Q: The target is the inner membrane protein YjjP from Gammaproteobacteria, possibly just one domain of it: MMMEQAYQRGVTRACVQTALLLLQHGAESTVVVQMAQRLGIALGVESVECALTANAVVITTLSNQHCITTVRKIPIKASICKW

The starting design is this antibody Fv: VH: EVQLVQSGAEVKKPGASVKVSCKASGYTFTLYWMYWVRQAPGQGLEWIGEINPQYGNGNFNEKFKSRATLTVDTSTSTAYLELSSLRSEDTAVYYCARMHRYSYWGQGTLVTVSS VL: DIQMTQSPSSLSASVGDRVTITCKASQNIETALAWFQQKPGKAPKGLIYSASRLASGVPSRFSGSGSGTDFTLTISSLQPEDFATYYCQQGLGLPITFGQGTKVEIK

Co-folded model of the target and the binder:
Amino acid sequence: MMMEQAYQRGVTRACVQTALLLLQHGAESTVVVQMAQRLGIALGVESVECALTANAVVITTLSNQHCITTVRKIPIKASICKW
Amino acid sequence: EVQLVQSGAEVKKPGASVKVSCKASGYTFTLYWMYWVRQAPGQGLEWIGEINPQYGNGNFNEKFKSRATLTVDTSTSTAYLELSSLRSEDTAVYYCARMHRYSYWGQGTLVTVSS
Amino acid sequence: DIQMTQSPSSLSASVGDRVTITCKASQNIETALAWFQQKPGKAPKGLIYSASRLASGVPSRFSGSGSGTDFTLTISSLQPEDFATYYCQQGLGLPITFGQGTKVEIK
């Protein structure tokens, strides 16, 4: 039981790290969400929910009726001044 | 108790369209992605795409992007694969599935495309 | 596309034999590798996910190993119900791709 949840927690962190990497390389938010979800499913969780806010990525994985959520702050990116 | 029940076999002519249904029961339909795979006679497995029933988004094999559409109807817990502009090469058994930790597959739908 | 190559394409074995099937990915797929079993006229059945984790309800005689590009499915003691075709599948890169299959037959 603890080993199973530890694995799921690792998958959830990997999904968040992938989402942050994609954001830092300028991927569209829909691509970021889809790829983070794809990674989690590929690593064996049953469902992945991903929410992108202005300041954070929130990912919840579902496996064996157990949910694990990880939140990471989005690093501040350079501002582009238009006018 | 989880079941995926697919629509029956179809015979189509080249150029037609087909829509395969996959009715899910025994679980909360919107929480689990649906996976679509096909297998031509005597051949291996080919991924078509996957869809998240909660939002209708997914990932698709670019080979099919102009011809294949994955949709869901959450009120009936049913997923659909529509394939248009059928060719003889599209003759295959089409499967819906939910995986990986638990492996649930539909029974398959044979689609035959013949002139 | 990430190509998945299985070895051997077919094999003959007796009940009780240890059977090993390998799968090689054309690119690093970390541990995003699944194994499936398929009997004639039936849908595939998931055996292994994430390279080494047993799917629910799968007998413990099945095991998987590997990471990166080289992966192995092992059946420790072949049973009559294990005669089937086995497929590997990578899930890291799009499109998702399968190996060509390995047919395990009765000797």

A: Every structure and binding outcome here is a computed prediction, not a measurement.

Q: What does the first round, LC Ser50Leu, do?

A: LC Ser50, numbering sequentially along each chain, sits in CDR-L2, hydrogen-bonding to target Tyr7 and resting against target Leu43. The substitution is a predicted loss. No reliable binding pose emerges, perhaps because leucine adds bulk and removes the hydroxyl.

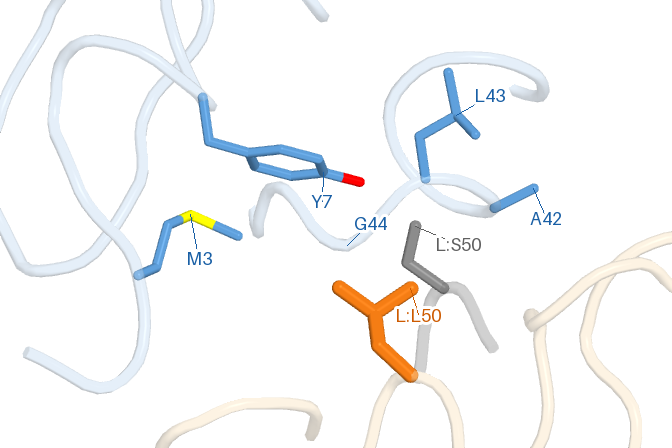
LC Ser50Leu near target Tyr7 and Leu43, with the old side chain gray, the new one orange and target residues blue. The close-ups each come from a single predicted structure, whose polar contacts are dashed; the text follows the consensus of the predictions, so the two can differ.

Q: And LC Arg53Asn, in the same loop?

A: The arginine forms a salt bridge with target Glu4 and lies against target Tyr7. The variant scores below the parent, and its placement is uncertain. Asparagine is short and neutral, so it probably cannot replace the charge pairing.

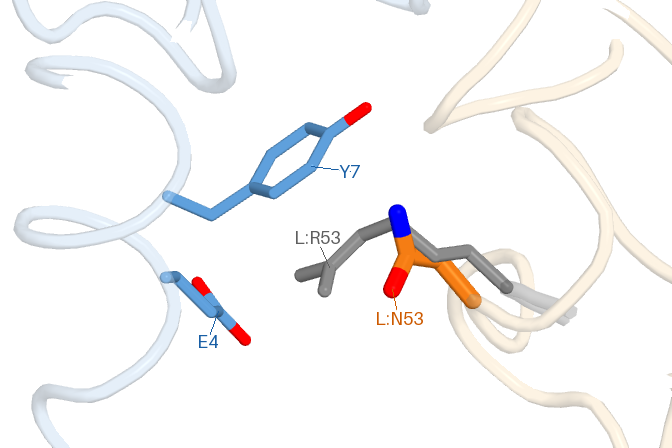
LC Arg53Asn with target Glu4 and Tyr7.

Q: How does LC Ser50His fare?

A: This again replaces the serine that meets target Tyr7 and Leu43. It ranks lower, with no dependable pose. Histidine can hydrogen-bond yet fares poorly like leucine, which suggests that room is limited here.

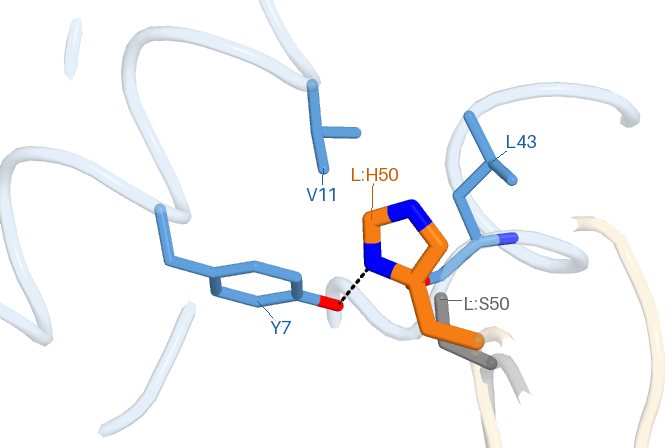
LC Ser50His with target Tyr7, Val11 and Leu43.

Q: What about HC Tyr55Lys in CDR-H2?

A: The tyrosine only grazes Glu49, on a target strand. The variant ranks level with the parent, which stays. Lysine makes a salt bridge with Glu49, while HC Tyr102 loses its packing against target Glu46. The new pair may be too peripheral to add much.

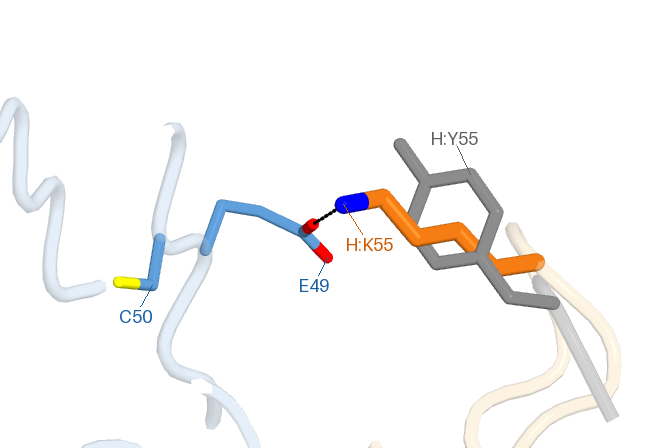
HC Tyr55Lys with target Glu49 and Cys50.

Q: What happens with LC Ala32Val?

A: This CDR-L1 alanine brushes Ala42 and Leu43 on a target helix. The result is a predicted gain, and the variant becomes the parent. Valine also reaches target Leu39, though all its contacts remain light. HC His100 now meets target Ala42, and HC Arg101 trades packing on target Asn64 for a hydrogen bond to it and contact with target Gly44. HC Leu31 and Tyr32 leave target Leu62. A little more hydrophobic volume may suit this nonpolar patch and reseat the antibody.

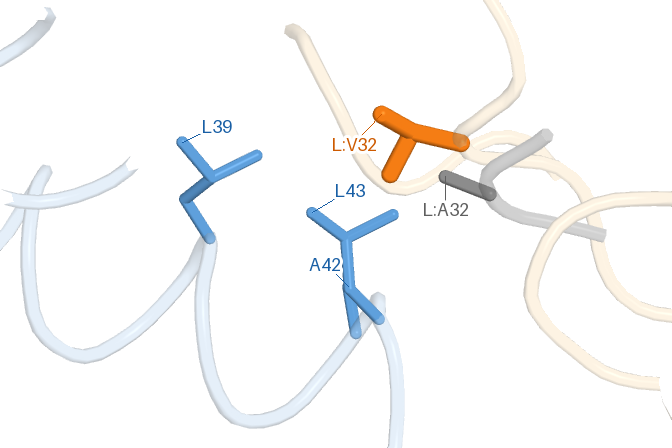
LC Ala32Val with target Leu39, Ala42 and Leu43.

Q: And HC Leu31Lys + Glu50Asp together?

A: In the parent, HC Leu31 of CDR-H1 skims target Glu46 and Ser47, and HC Glu50 of CDR-H2 lies against target Arg38. The predicted effect is neutral, so neither is kept. Lysine makes the same faint contacts, and aspartate forms a salt bridge with Arg38. A shorter acid seems tolerable, at least in this pairing.

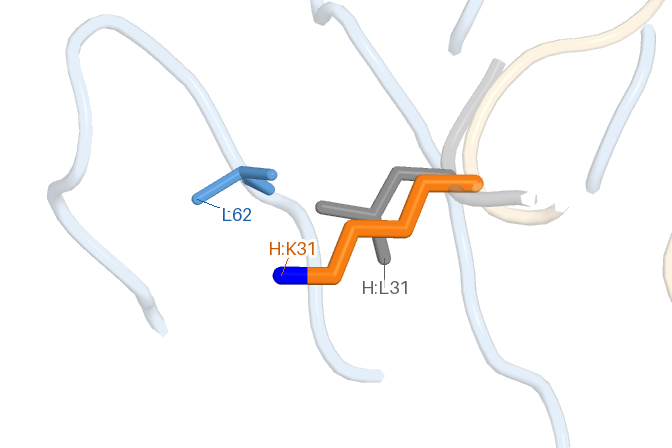
HC Leu31Lys with target Leu62.

Q: What does LC Ile96Asn do in CDR-L3?

A: The isoleucine makes only glancing contact with target Arg38. The variant scores about the same as the parent and is set aside. Asparagine hydrogen-bonds to Arg38, but HC Glu50 loses its packing there, and HC Arg101 loses contact with target Gly44 and Ser63. These changes may cancel.

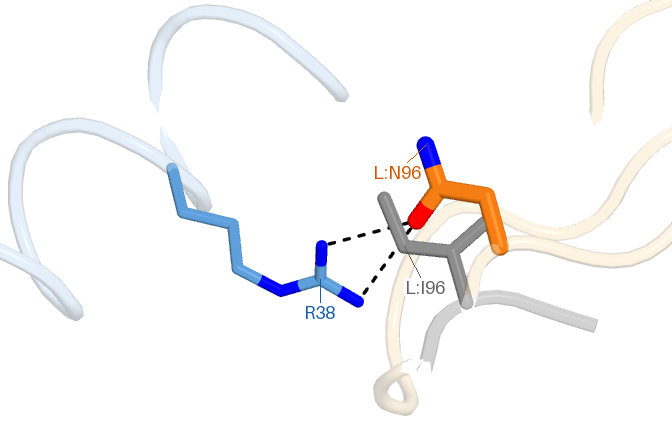
LC Ile96Asn with target Arg38.

Q: How about HC Gly58His?

A: This CDR-H2 glycine is just within reach of target Gln34. There is no predicted gain or loss, and the parent stays. The new residue hydrogen-bonds to Gln34 through its backbone, so the ring itself may contribute little.

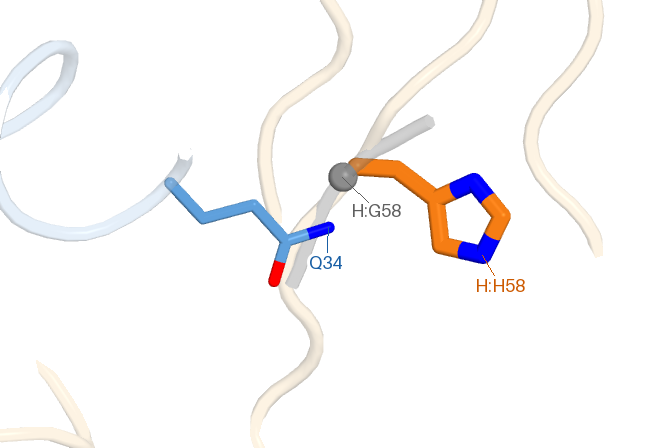
HC Gly58His with target Gln34.

Q: What comes of LC Tyr49Glu?

A: This framework tyrosine covers target Leu43 and Gly44, where a helix gives way to a loop. The predicted loss is large, and the complex has no trustworthy pose. Glutamate removes a broad aromatic surface and probably puts a charge against a patch that cannot compensate it.

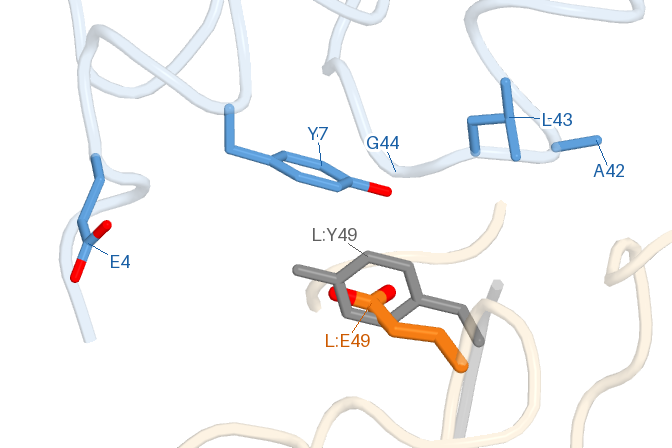
LC Tyr49Glu with target Glu4, Tyr7, Leu43 and Gly44.

Q: And LC Arg53Tyr?

A: The arginine still pairs with target Glu4 and leans on target Tyr7. The predicted effect is negative. Tyrosine keeps the Tyr7 contact but not the salt bridge, and HC Arg101 loses its contacts with target Gly44 and Asn64. Packing alone appears insufficient here.

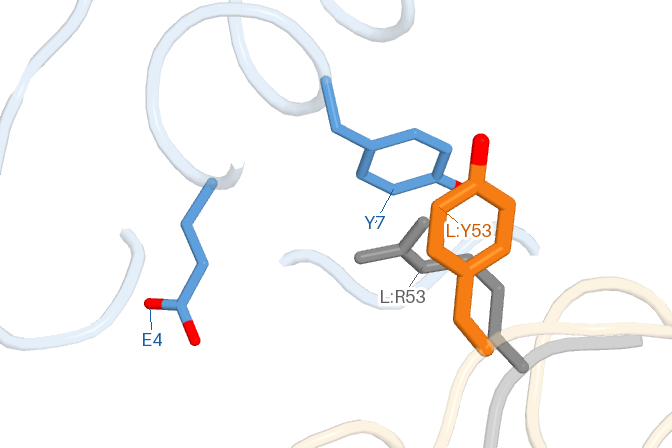
LC Arg53Tyr with target Glu4 and Tyr7.

Q: What about LC Arg53Val?

A: The same contacts with target Glu4 and Tyr7 are at stake. This ranks lower than the parent, without a settled pose. Valine, tyrosine and asparagine differ widely but all lack a positive charge, which points to the Glu4 pairing as the likely need.

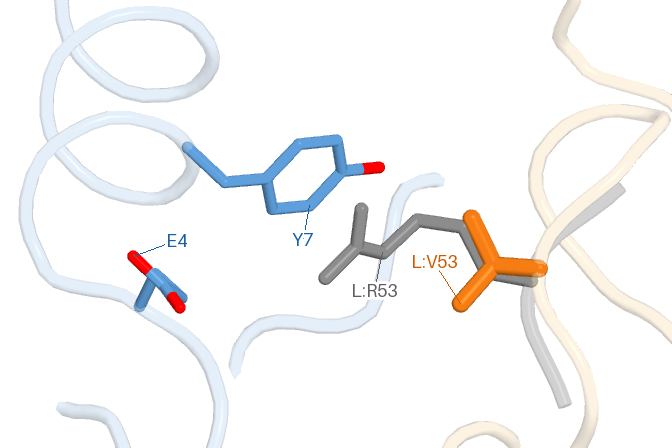
LC Arg53Val with target Glu4 and Tyr7.

Q: How does LC Ser56Gly + Gly91Ser turn out?

A: LC Ser56 in CDR-L2 has no lasting target contact, while LC Gly91 in CDR-L3 hydrogen-bonds to target Arg38 through its backbone. The pair scores above the parent, and both are carried forward. The new glycine stays clear of the target, and the new serine keeps the backbone bond. HC Trp33 gains packing against Arg38, while LC Leu92 loses its backbone bond to it. The arginine may be better seated, but neither substitution can be credited alone.

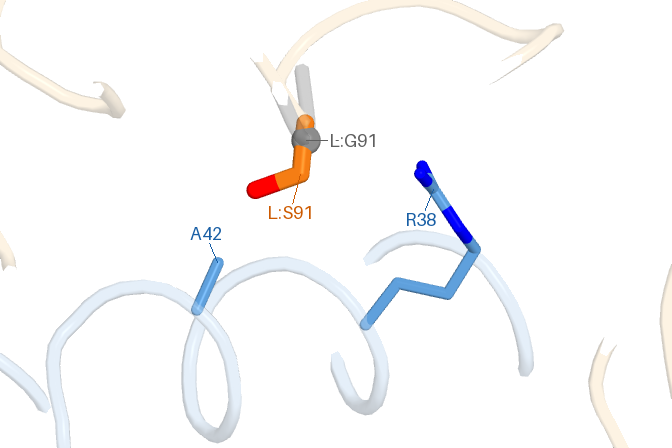
LC Gly91Ser with target Arg38 and Ala42.

Q: What does HC Glu50Ala do?

A: In this parent, the glutamate both lies against target Arg38 and forms a salt bridge with it. The variant ranks far lower and cannot be placed reliably. Since aspartate was tolerated in an earlier pairing, the likely problem is leaving Arg38 without an acidic partner.

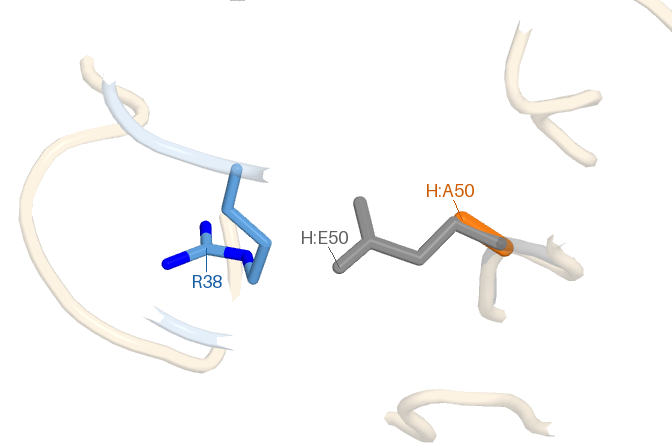
HC Glu50Ala, overlaid on the parent's pose, with target Arg38.

Q: And HC Arg101Ser + LC Arg53Tyr?

A: Both arginines form salt bridges with target Glu4. HC Arg101, in CDR-H3, also touches target Gly44 and hydrogen-bonds to target Ser63 and Asn64, while LC Arg53 leans on target Tyr7. The predicted effect is strongly negative, with no clear pose. Glu4 presumably loses both partners. LC Arg53Tyr alone was a smaller loss on an earlier parent, which suggests that HC Arg101 matters too.

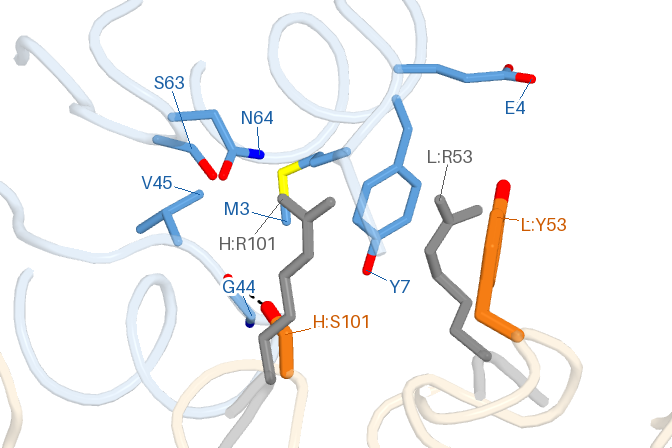
HC Arg101Ser + LC Arg53Tyr with target Glu4, Tyr7, Gly44, Ser63 and Asn64.

Q: What about HC Trp33Asp + LC Val32Ile?

A: The CDR-H1 tryptophan spans Gln37, Arg38 and Ile41 on the target helix, and the valine lightly meets target Leu39, Ala42 and Leu43. The pair scores far below the parent, and its binding geometry is unresolved. Swapping a large ring for a small acid is the more drastic change, but crowding by isoleucine cannot be excluded.

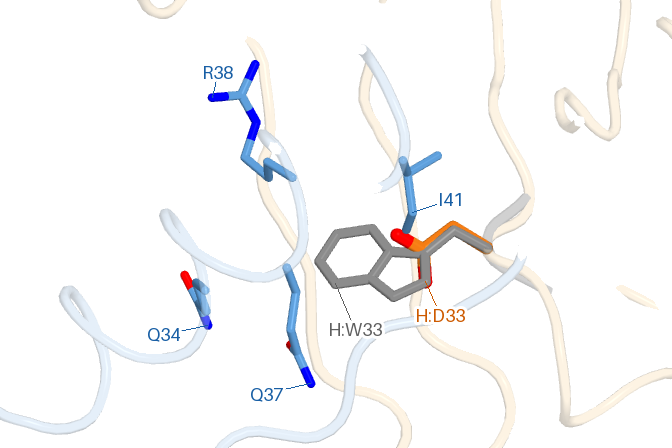
HC Trp33Asp, overlaid on the parent's pose, with target Gln37, Arg38 and Ile41.

Q: How does HC Asn57Phe + Tyr102Arg fare?

A: HC Asn57 in CDR-H2 grazes target Gln34, and HC Tyr102 in CDR-H3 grazes target Glu46 and Asn64. Together the substitutions give a predicted loss. Phenylalanine settles against target Thr30 and Gln34, while arginine finds no steady partner. HC His100 moves from target Ala42 to Glu46, and new hydrogen bonds join HC Asn52 to target Gln37 and LC Ser50 to the backbone of target Leu43. These contacts do not explain the loss.

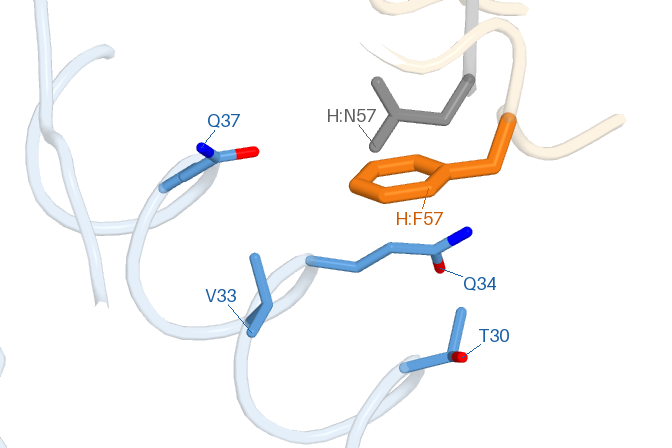
HC Asn57Phe with target Thr30, Val33, Gln34 and Gln37.

Q: What happens with HC Tyr55Asp?

A: In the current parent, this tyrosine hydrogen-bonds to target Glu49. The variant ranks higher and becomes the parent. Aspartate has no steady target contact, but CDR-H3 shifts. HC Met99 meets target Ile41, and HC His100 leaves target Ala42 to lie against Glu46 and hydrogen-bond to the Gly44 backbone. HC Arg101 loses its bond to target Ser63. Since lysine's salt bridge brought no predicted gain, contact with Glu49 seems dispensable, and releasing it may let CDR-H3 fit better.

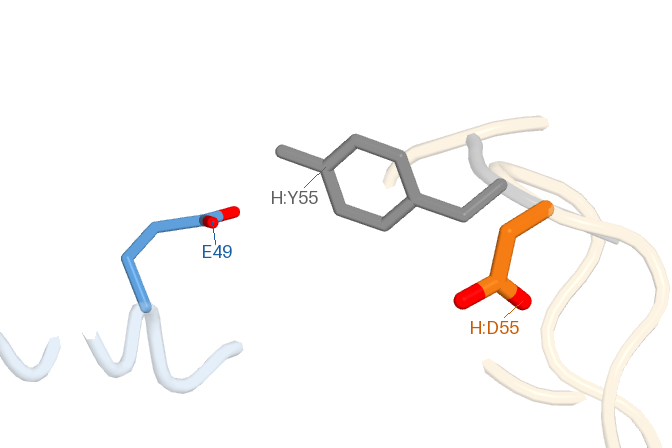
HC Tyr55Asp with target Glu49.

Q: And HC Trp33Tyr + LC Ile96Trp?

A: The tryptophan covers target Gln37, Arg38 and Ile41, and the isoleucine just reaches Arg38. This is a large predicted loss, with no credible pose. Tyrosine may cover too little of the helix, or the new tryptophan may crowd Arg38; the pair does not separate these explanations.

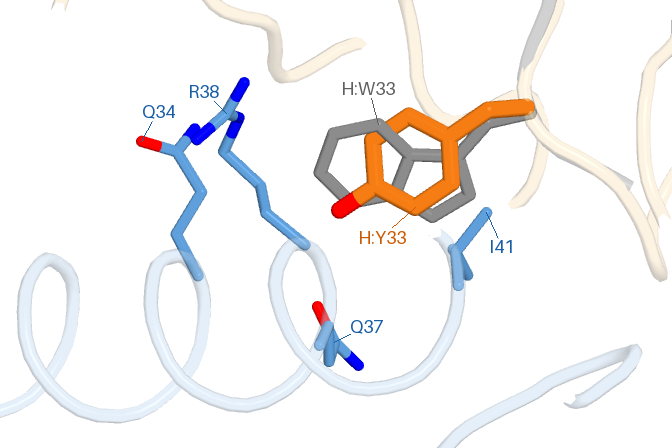
HC Trp33Tyr, overlaid on the parent's pose, with target Gln37, Arg38 and Ile41.

Q: Which design is best overall?

A: The one carrying HC Tyr55Asp and LC Ala32Val + Ser56Gly + Gly91Ser. It ranks far higher than the start, with a confidently predicted interface. Its sequence is: VH: EVQLVQSGAEVKKPGASVKVSCKASGYTFTLYWMYWVRQAPGQGLEWIGEINPQDGNGNFNEKFKSRATLTVDTSTSTAYLELSSLRSEDTAVYYCARMHRYSYWGQGTLVTVSS VL: DIQMTQSPSSLSASVGDRVTITCKASQNIETVLAWFQQKPGKAPKGLIYSASRLAGGVPSRFSGSGSGTDFTLTISSLQPEDFATYYCQQSLGLPITFGQGTKVEIK

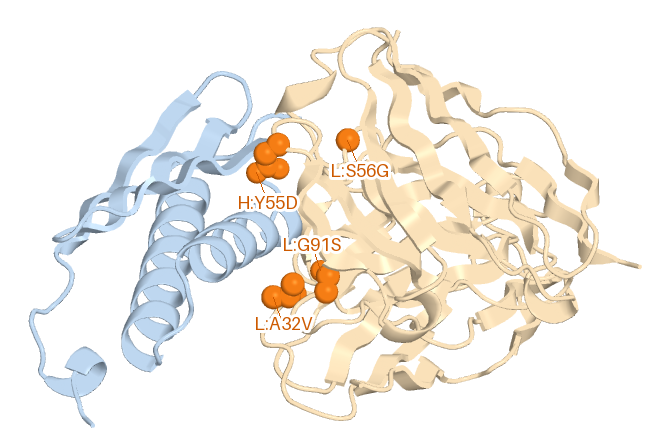
The whole final complex, with the target pale blue, the binder pale orange and side chains that differ from the start as orange spheres.

Q: What does this target want from a binder?

A: The predictions favor an acid at HC position 50 facing target Arg38, with nonpolar cover for that helix from HC Trp33, HC Met99 and LC Leu94. Tryptophan looks the safest choice at HC position 33, although it was only replaced in pairs.

Around target Tyr7, Leu43 and Gly44, they favor an aromatic ring at LC position 49, a small hydroxyl side chain at LC position 50 and a modest hydrophobe such as valine at LC position 32. Target Glu4 appears to need a long, positive side chain at LC position 53. In the best model, HC His100 and Arg101 hydrogen-bond to the target Gly44 backbone, and HC Tyr32 and His100 engage target Glu46.

The predictions disfavor removing the charged partners of target Arg38 or Glu4, enlarging LC Ser50, and putting an acid at LC position 49. Extra contacts toward target Gln34 or Glu49 bring no predicted gain, so the better prospect is a closer fit along target Gln37 to Glu46 with the existing anchors intact.